Side-chain swaps in a minibinder against an Acidihalobacter globin

A tryptophan in a helix of the target, a globin from Acidihalobacter, marked a binding site rich in aromatic residues.

Target sequence: MRITAERIGLQAIRAIVHDFYANVRRDPVLGPRFETIIQDWPAHEAKLTHFWWGALGGPVYARYRYRVVDTHQLIDVESHEIERWLALFTDCLRARLPASEADEWLGRAHAMGGSLTQAVGCR

Starting 63-residue minibinder: DEIFENEEFLANMTPEQMEEFLNYLADLLMKGEFKKVNRLLSKAPGKFKSQKEVFFYILFFAQ

Co-folded model of the target and the binder:
Amino acid sequence: MRITAERIGLQAIRAIVHDFYANVRRDPVLGPRFETIIQDWPAHEAKLTHFWWGALGGPVYARYRYRVVDTHQLIDVESHEIERWLALFTDCLRARLPASEADEWLGRAHAMGGSLTQAVGCR
Amino acid sequence: DEIFENEEFLANMTPEQMEEFLNYLADLLMKGEFKKVNRLLSKAPGKFKSQKEVFFYILFFAQ
């Protein structure tokens, strides 16, 4: 069985990342937040395409670096923004992928963004 | 890499060292090394509280 990244394909991953950020930019909750932060959208999308390719098991093809330009921009992402993000991401995955592949990718996203909430177990 | 296991380093990072640390954590997230990410974050108080914050920082702020 081929690795998930290769079964989905890099071009499909790139297209989904592009569609997702296009939807993010149009979103009334997320759009204003991202527009104040992201200056170079093609560069941001290229880095996230590579990130997801690797997260899906794909072999590294670039050495992207993430900048911490201003420590005052350290994280203040609210729960409703995270929930909105996940809803949009789910929609983009399911619009372009068969259910099984969309669920594999979404599972990786949940593991990164949600697994610690489950481990804490206090809610 | 072993520098990022050093508690004094993690407690006293300059902005440039924080950037290097973030990139190391991003690589660990990509590889699925979530327990390691959270262990390292517990030694670097005041910046990121969990892998979730690192993940969404990458998604929101990657430049």

That tryptophan, target Trp85, met Phe55, Phe56 and Leu59 of binder helix 4, while binder helix 2 lay along the target's Arg65–Val68 loop segment. All structures and changes in binding described here were predicted, not measured. Each variant was made by swapping binder residues in the baseline, the best design up to that point, and was compared with it.

The swaps p.Lys35Glu and p.Leu59Ala were together predicted to be neutral and were not kept. Binder position 35, in helix 3, made no lasting contact either way. At position 59, alanine retained leucine's packing on target Trp85 and its backbone hydrogen bonds to target Tyr21 and His44, suggesting that the longer side chain was dispensable.

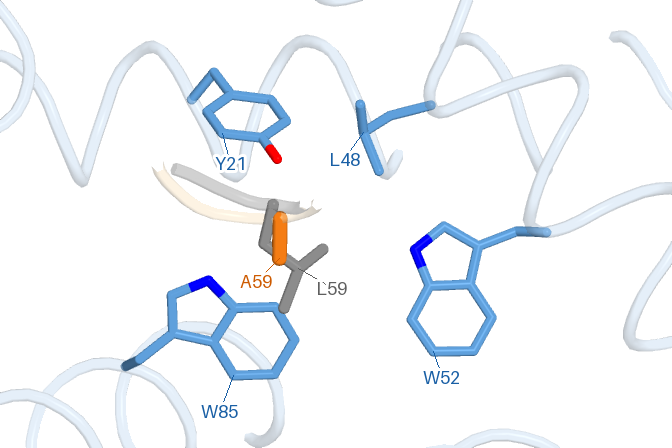
The p.Leu59Ala swap, with the old side chain gray, the new one orange, and target Tyr21, Leu48, Trp52 and Trp85 blue. These views use one predicted model apiece and draw its polar contacts as dashes; the discussion ignores those that don't recur across predictions.

For p.Phe55His with p.Ile58Tyr, the predicted effect was negative. Binder Phe55 had rested against target Phe51, Trp52, Trp85, Met112 and Gly113, and binder Ile58 against target Phe51 and Tyr66. Neither replacement held a stable contact, and the binder shifted. This largely hydrophobic surface probably suited the more polar rings poorly.

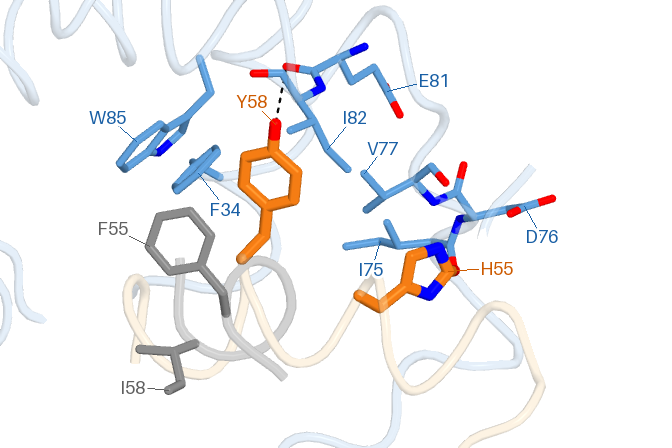
The p.Phe55His and p.Ile58Tyr swaps near target Phe34, Val77, Ile82 and Trp85, with the old binder overlaid on the new pose.

A variant carrying p.Lys47Ile and p.Phe48His was predicted to be neutral, leaving the baseline unchanged. Both original binder loop residues only grazed target Leu74, as did the isoleucine, while histidine found no regular partner. These positions appeared peripheral.

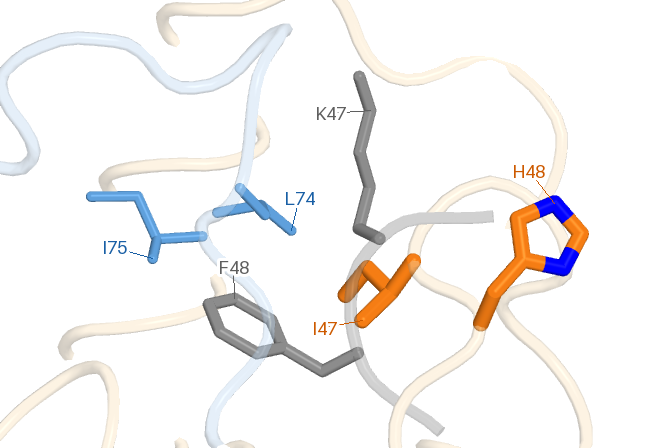
The p.Lys47Ile and p.Phe48His swaps beside target Leu74 and Ile75.

Combining p.Leu29Gly with p.Ile58Leu was predicted to be deleterious. Binder Leu58 only brushed target Tyr66 and Val68, giving up isoleucine's packing on target Phe51 and Tyr66, and the binder moved. Side-chain branching may have mattered, but glycine could also have loosened helix 2, although position 29 kept its faint contacts.

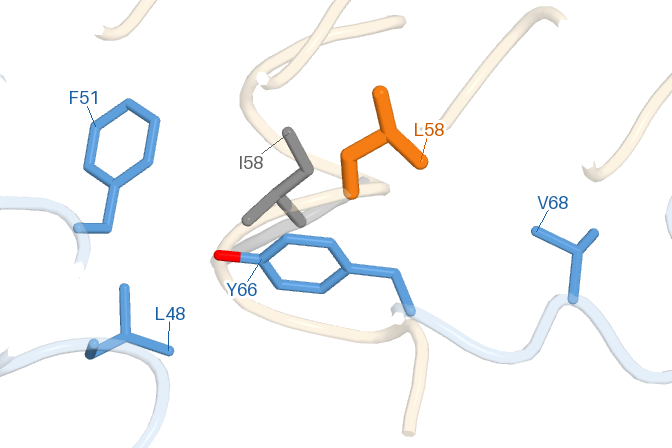
The p.Ile58Leu swap among target Leu48, Phe51, Tyr66 and Val68.

The pair p.Gln51Glu and p.Ala62Leu had a negative predicted effect. In binder helix 4, Glu51 traded hydrogen bonds to the backbone of target Ala111 and Met112 for packing on target Leu116, Thr117 and Val120. In the binder's tail, Leu62 additionally reached target Val68. The pose shifted, separating binder Phe55 from target Phe51, perhaps through the added charge or bulk.

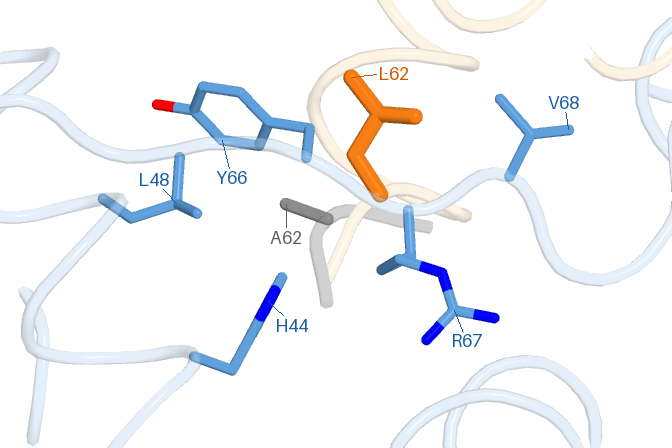
The p.Ala62Leu swap near target His44, Tyr66 and Val68.

With p.Gln51Ile and p.Phe56Gln, the predicted effect was negative. Binder Ile51 touched target Met112 but could not form glutamine's hydrogen bonds. Binder Phe56 had covered target Ile82, Trp85 and Gly113, whereas Gln56 reached only Ile82. Lost aromatic packing was a plausible cause, though the swaps were not separated.

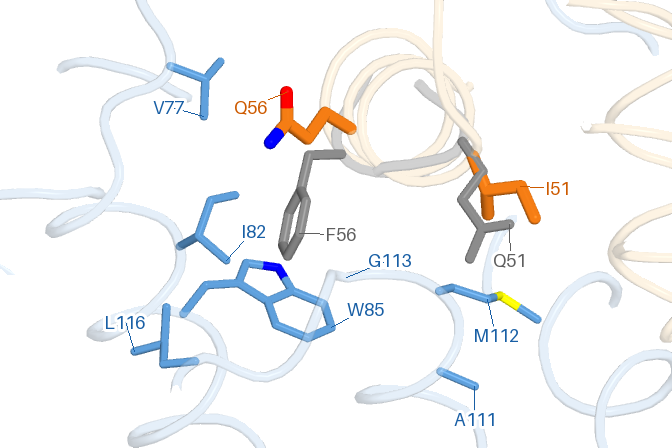
The p.Phe56Gln and p.Gln51Ile swaps with target Ile82, Trp85, Ala111 and Met112.

The double swap p.Gln51Ala and p.Lys52Ala was predicted to be neutral and was not retained. Binder position 51 lost its hydrogen bonds, and position 52 exchanged target Gly113 for Leu116. Neither long polar side chain seemed essential.

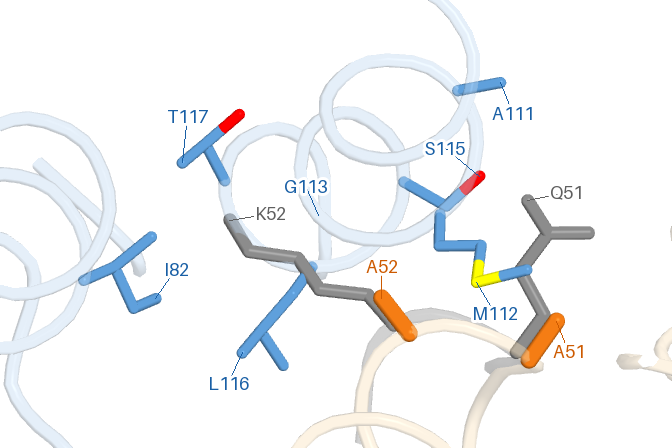
The p.Lys52Ala and p.Gln51Ala swaps beside target Ala111, Met112, Gly113 and Leu116.

Together, p.Asn23Leu and p.Glu53Ala were predicted to be strongly deleterious. In binder helix 2, leucine still touched target Tyr66 but lost asparagine's hydrogen bond to that residue's backbone and its contact with target Arg65. The salt bridge from binder Glu19 to target Arg67 also disappeared. Since binder Glu53 had only skimmed target Ile75, the disrupted polar network was the likelier explanation.

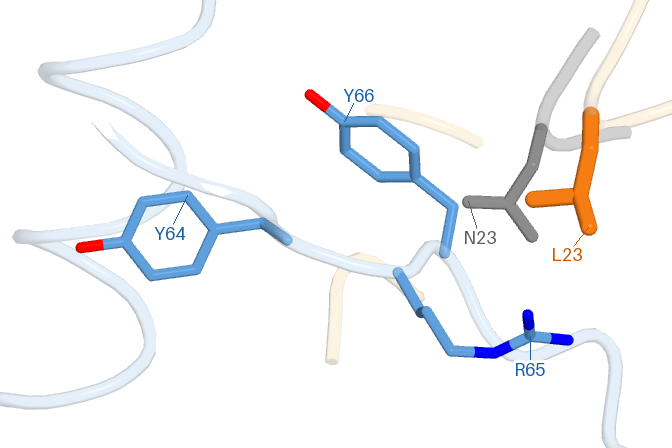
The p.Asn23Leu swap against target Tyr64, Arg65 and Tyr66.

For p.Met18Arg with p.Leu59Ala, the predicted effect was positive, and this variant became the baseline. Binder Arg18, in helix 2, lightly touched target Val68, where methionine had made no lasting contact, and Ala59 preserved leucine's interactions. Binder Glu20 gained a salt bridge to target Arg65, and binder Phe60 gained packing on target Glu81 and Trp85. The earlier neutral variant containing Ala59 suggested a role for Arg18, possibly an indirect one.

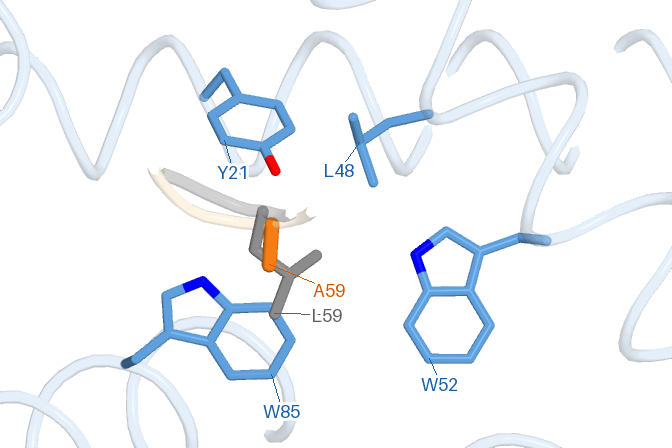
The p.Leu59Ala swap among target Tyr21, Leu48, Trp52 and Trp85.

A variant with p.Lys47Asp and p.Phe60Val was predicted to be deleterious. In helix 4, binder Phe60 had filled a pocket of target Leu30, Arg33, Phe34, Val77, Glu81 and Trp85, of which the smaller valine reached only Phe34 and Trp85. The charge reversal at binder position 47 replaced this baseline's salt bridge to target Asp76 with a hydrogen bond to target Thr71. Either loss could have contributed.

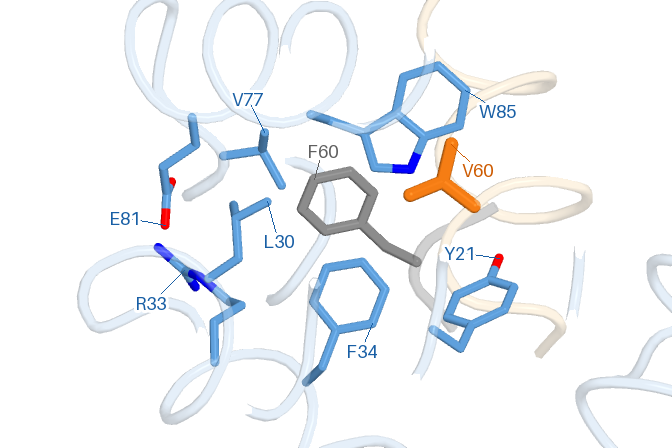
The p.Phe60Val swap with target Leu30, Phe34, Val77 and Trp85.

The swaps p.Ala26Leu and p.Phe61Tyr had a negative predicted effect. Binder position 26, in helix 2, still met target Tyr66, and position 61, in helix 4, still met target Ile37 and Val77, so their own contacts offered no explanation. Elsewhere, binder Leu22 left target Tyr66 and binder Tyr57 lost a hydrogen bond to the backbone of target Arg67, possibly through crowding.

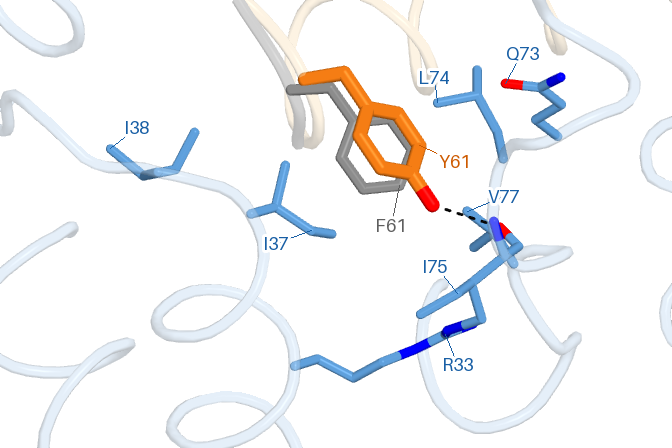
The p.Phe61Tyr swap near target Ile37, Leu74 and Val77.

Pairing p.Gln51Tyr with p.Phe60Ile gave a strongly negative predicted effect. Binder Tyr51 kept a hydrogen bond to the backbone of target Ala111 and added packing, but binder Ile60 contacted only target Phe34 and Ile37. As with valine, a branched aliphatic side chain seemed a poor substitute for the ring.

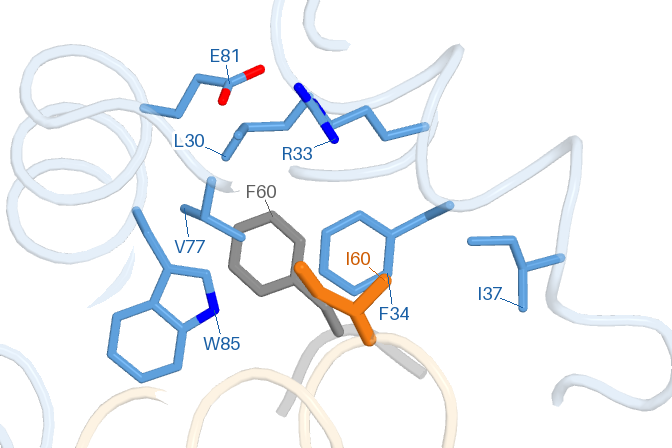
The p.Phe60Ile swap among target Leu30, Phe34, Ile37 and Trp85.

The combination of p.Ala26Val and p.Phe34Tyr was predicted to be beneficial and was carried forward. Binder Val26 added target Phe51 to alanine's contact with Tyr66, while binder Tyr34, in helix 3, lay on target Ala111 and Met112 as phenylalanine had. A modest gain in hydrophobic bulk at position 26 may have improved the fit, although neither swap was tested alone.

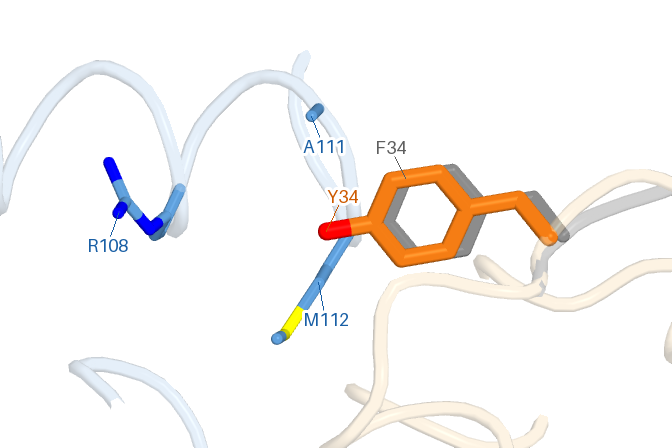
The p.Phe34Tyr swap beside target Arg108, Ala111 and Met112.

With p.Lys35Glu and p.Gln51Ala, the predicted effect was positive, and both entered the baseline. Binder Glu35 had no stable target partner, and binder Ala51 gave up the hydrogen bond to target Ala111 and merely grazed Met112. The contacts did not explain the gain, and each swap had previously appeared in a neutral variant.

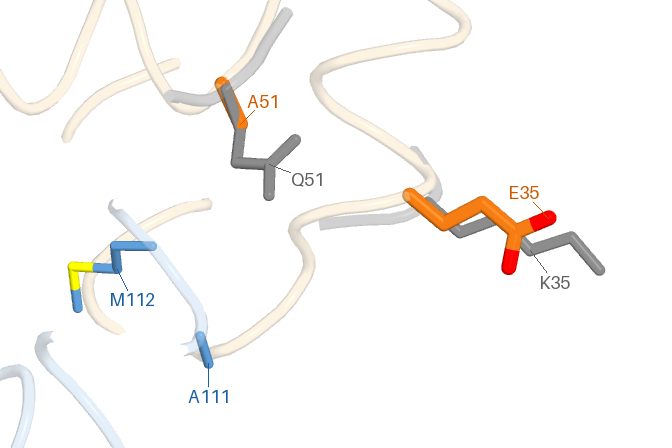
The p.Gln51Ala and p.Lys35Glu swaps, shown with target Ala111 and Met112.

The swaps p.Val26Ile and p.Ala62Gly were predicted to be deleterious. Binder Ile26 kept valine's partners, but Gly62 lost alanine's backbone hydrogen bond to target His44 and most of its contact with target Tyr66. Glycine may have made the tail too flexible, though excess bulk at position 26 was also possible.

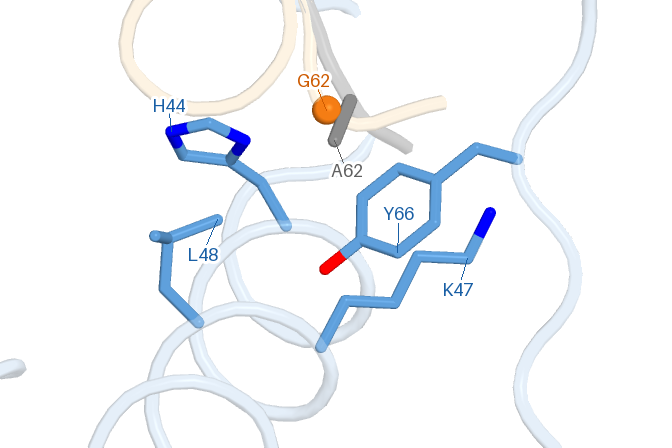
The p.Ala62Gly swap near target His44, Lys47, Leu48 and Tyr66.

For p.Tyr34Gln with p.Gln63Ser, the predicted effect was negative. Binder Gln34 retained tyrosine's partners. The binder's terminal Gln63 had hydrogen-bonded to the backbone of target Ile37, Gln39 and Asp40. Serine, probably too short to reach, lost those bonds while keeping its backbone bond to target Lys47.

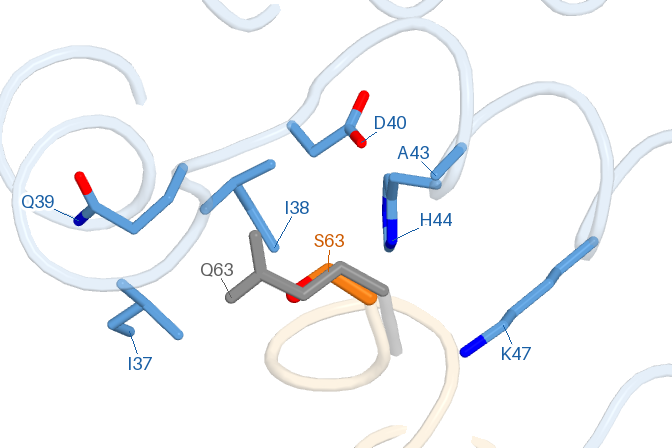
The p.Gln63Ser swap with target Ile37, Gln39, Asp40 and Lys47.

The best design overall carried p.Met18Arg, p.Ala26Val, p.Phe34Tyr, p.Lys35Glu, p.Gln51Ala and p.Leu59Ala. Their combined predicted effect relative to the start was strongly positive, and the interface was modelled with confidence.

Final sequence: DEIFENEEFLANMTPEQREEFLNYLVDLLMKGEYEKVNRLLSKAPGKFKSAKEVFFYIAFFAQ

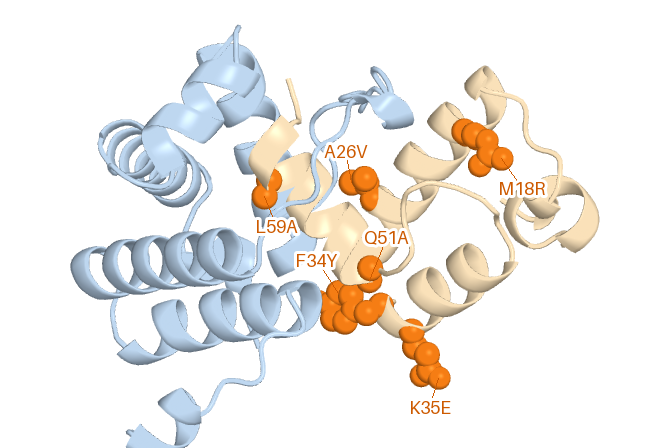
The final complex, with the target pale blue, the binder pale orange and side chains that differ from the start as orange spheres.

Overall, the predictions favored a hydrophobic face on binder helix 4, with Phe55, Phe56 and Phe60 around target Trp85, Ile58 against target Phe51 and Tyr66, and alanine sufficient at 59. Around this core they favored binder Val26, an aromatic ring at 34 and Ala62. Polar anchors came from binder Asn23 and Gln63, which bonded to the target backbone, and from binder Glu19 and Glu20, which paired with target arginines. Because swaps came in pairs, individual roles remained inferences, but the changes to avoid appeared to be smaller or polar replacements for the core phenylalanines, leucine or tyrosine at 58, anything larger than valine at 26, glycine or leucine at 62, and loss of the amides at 23 and 63.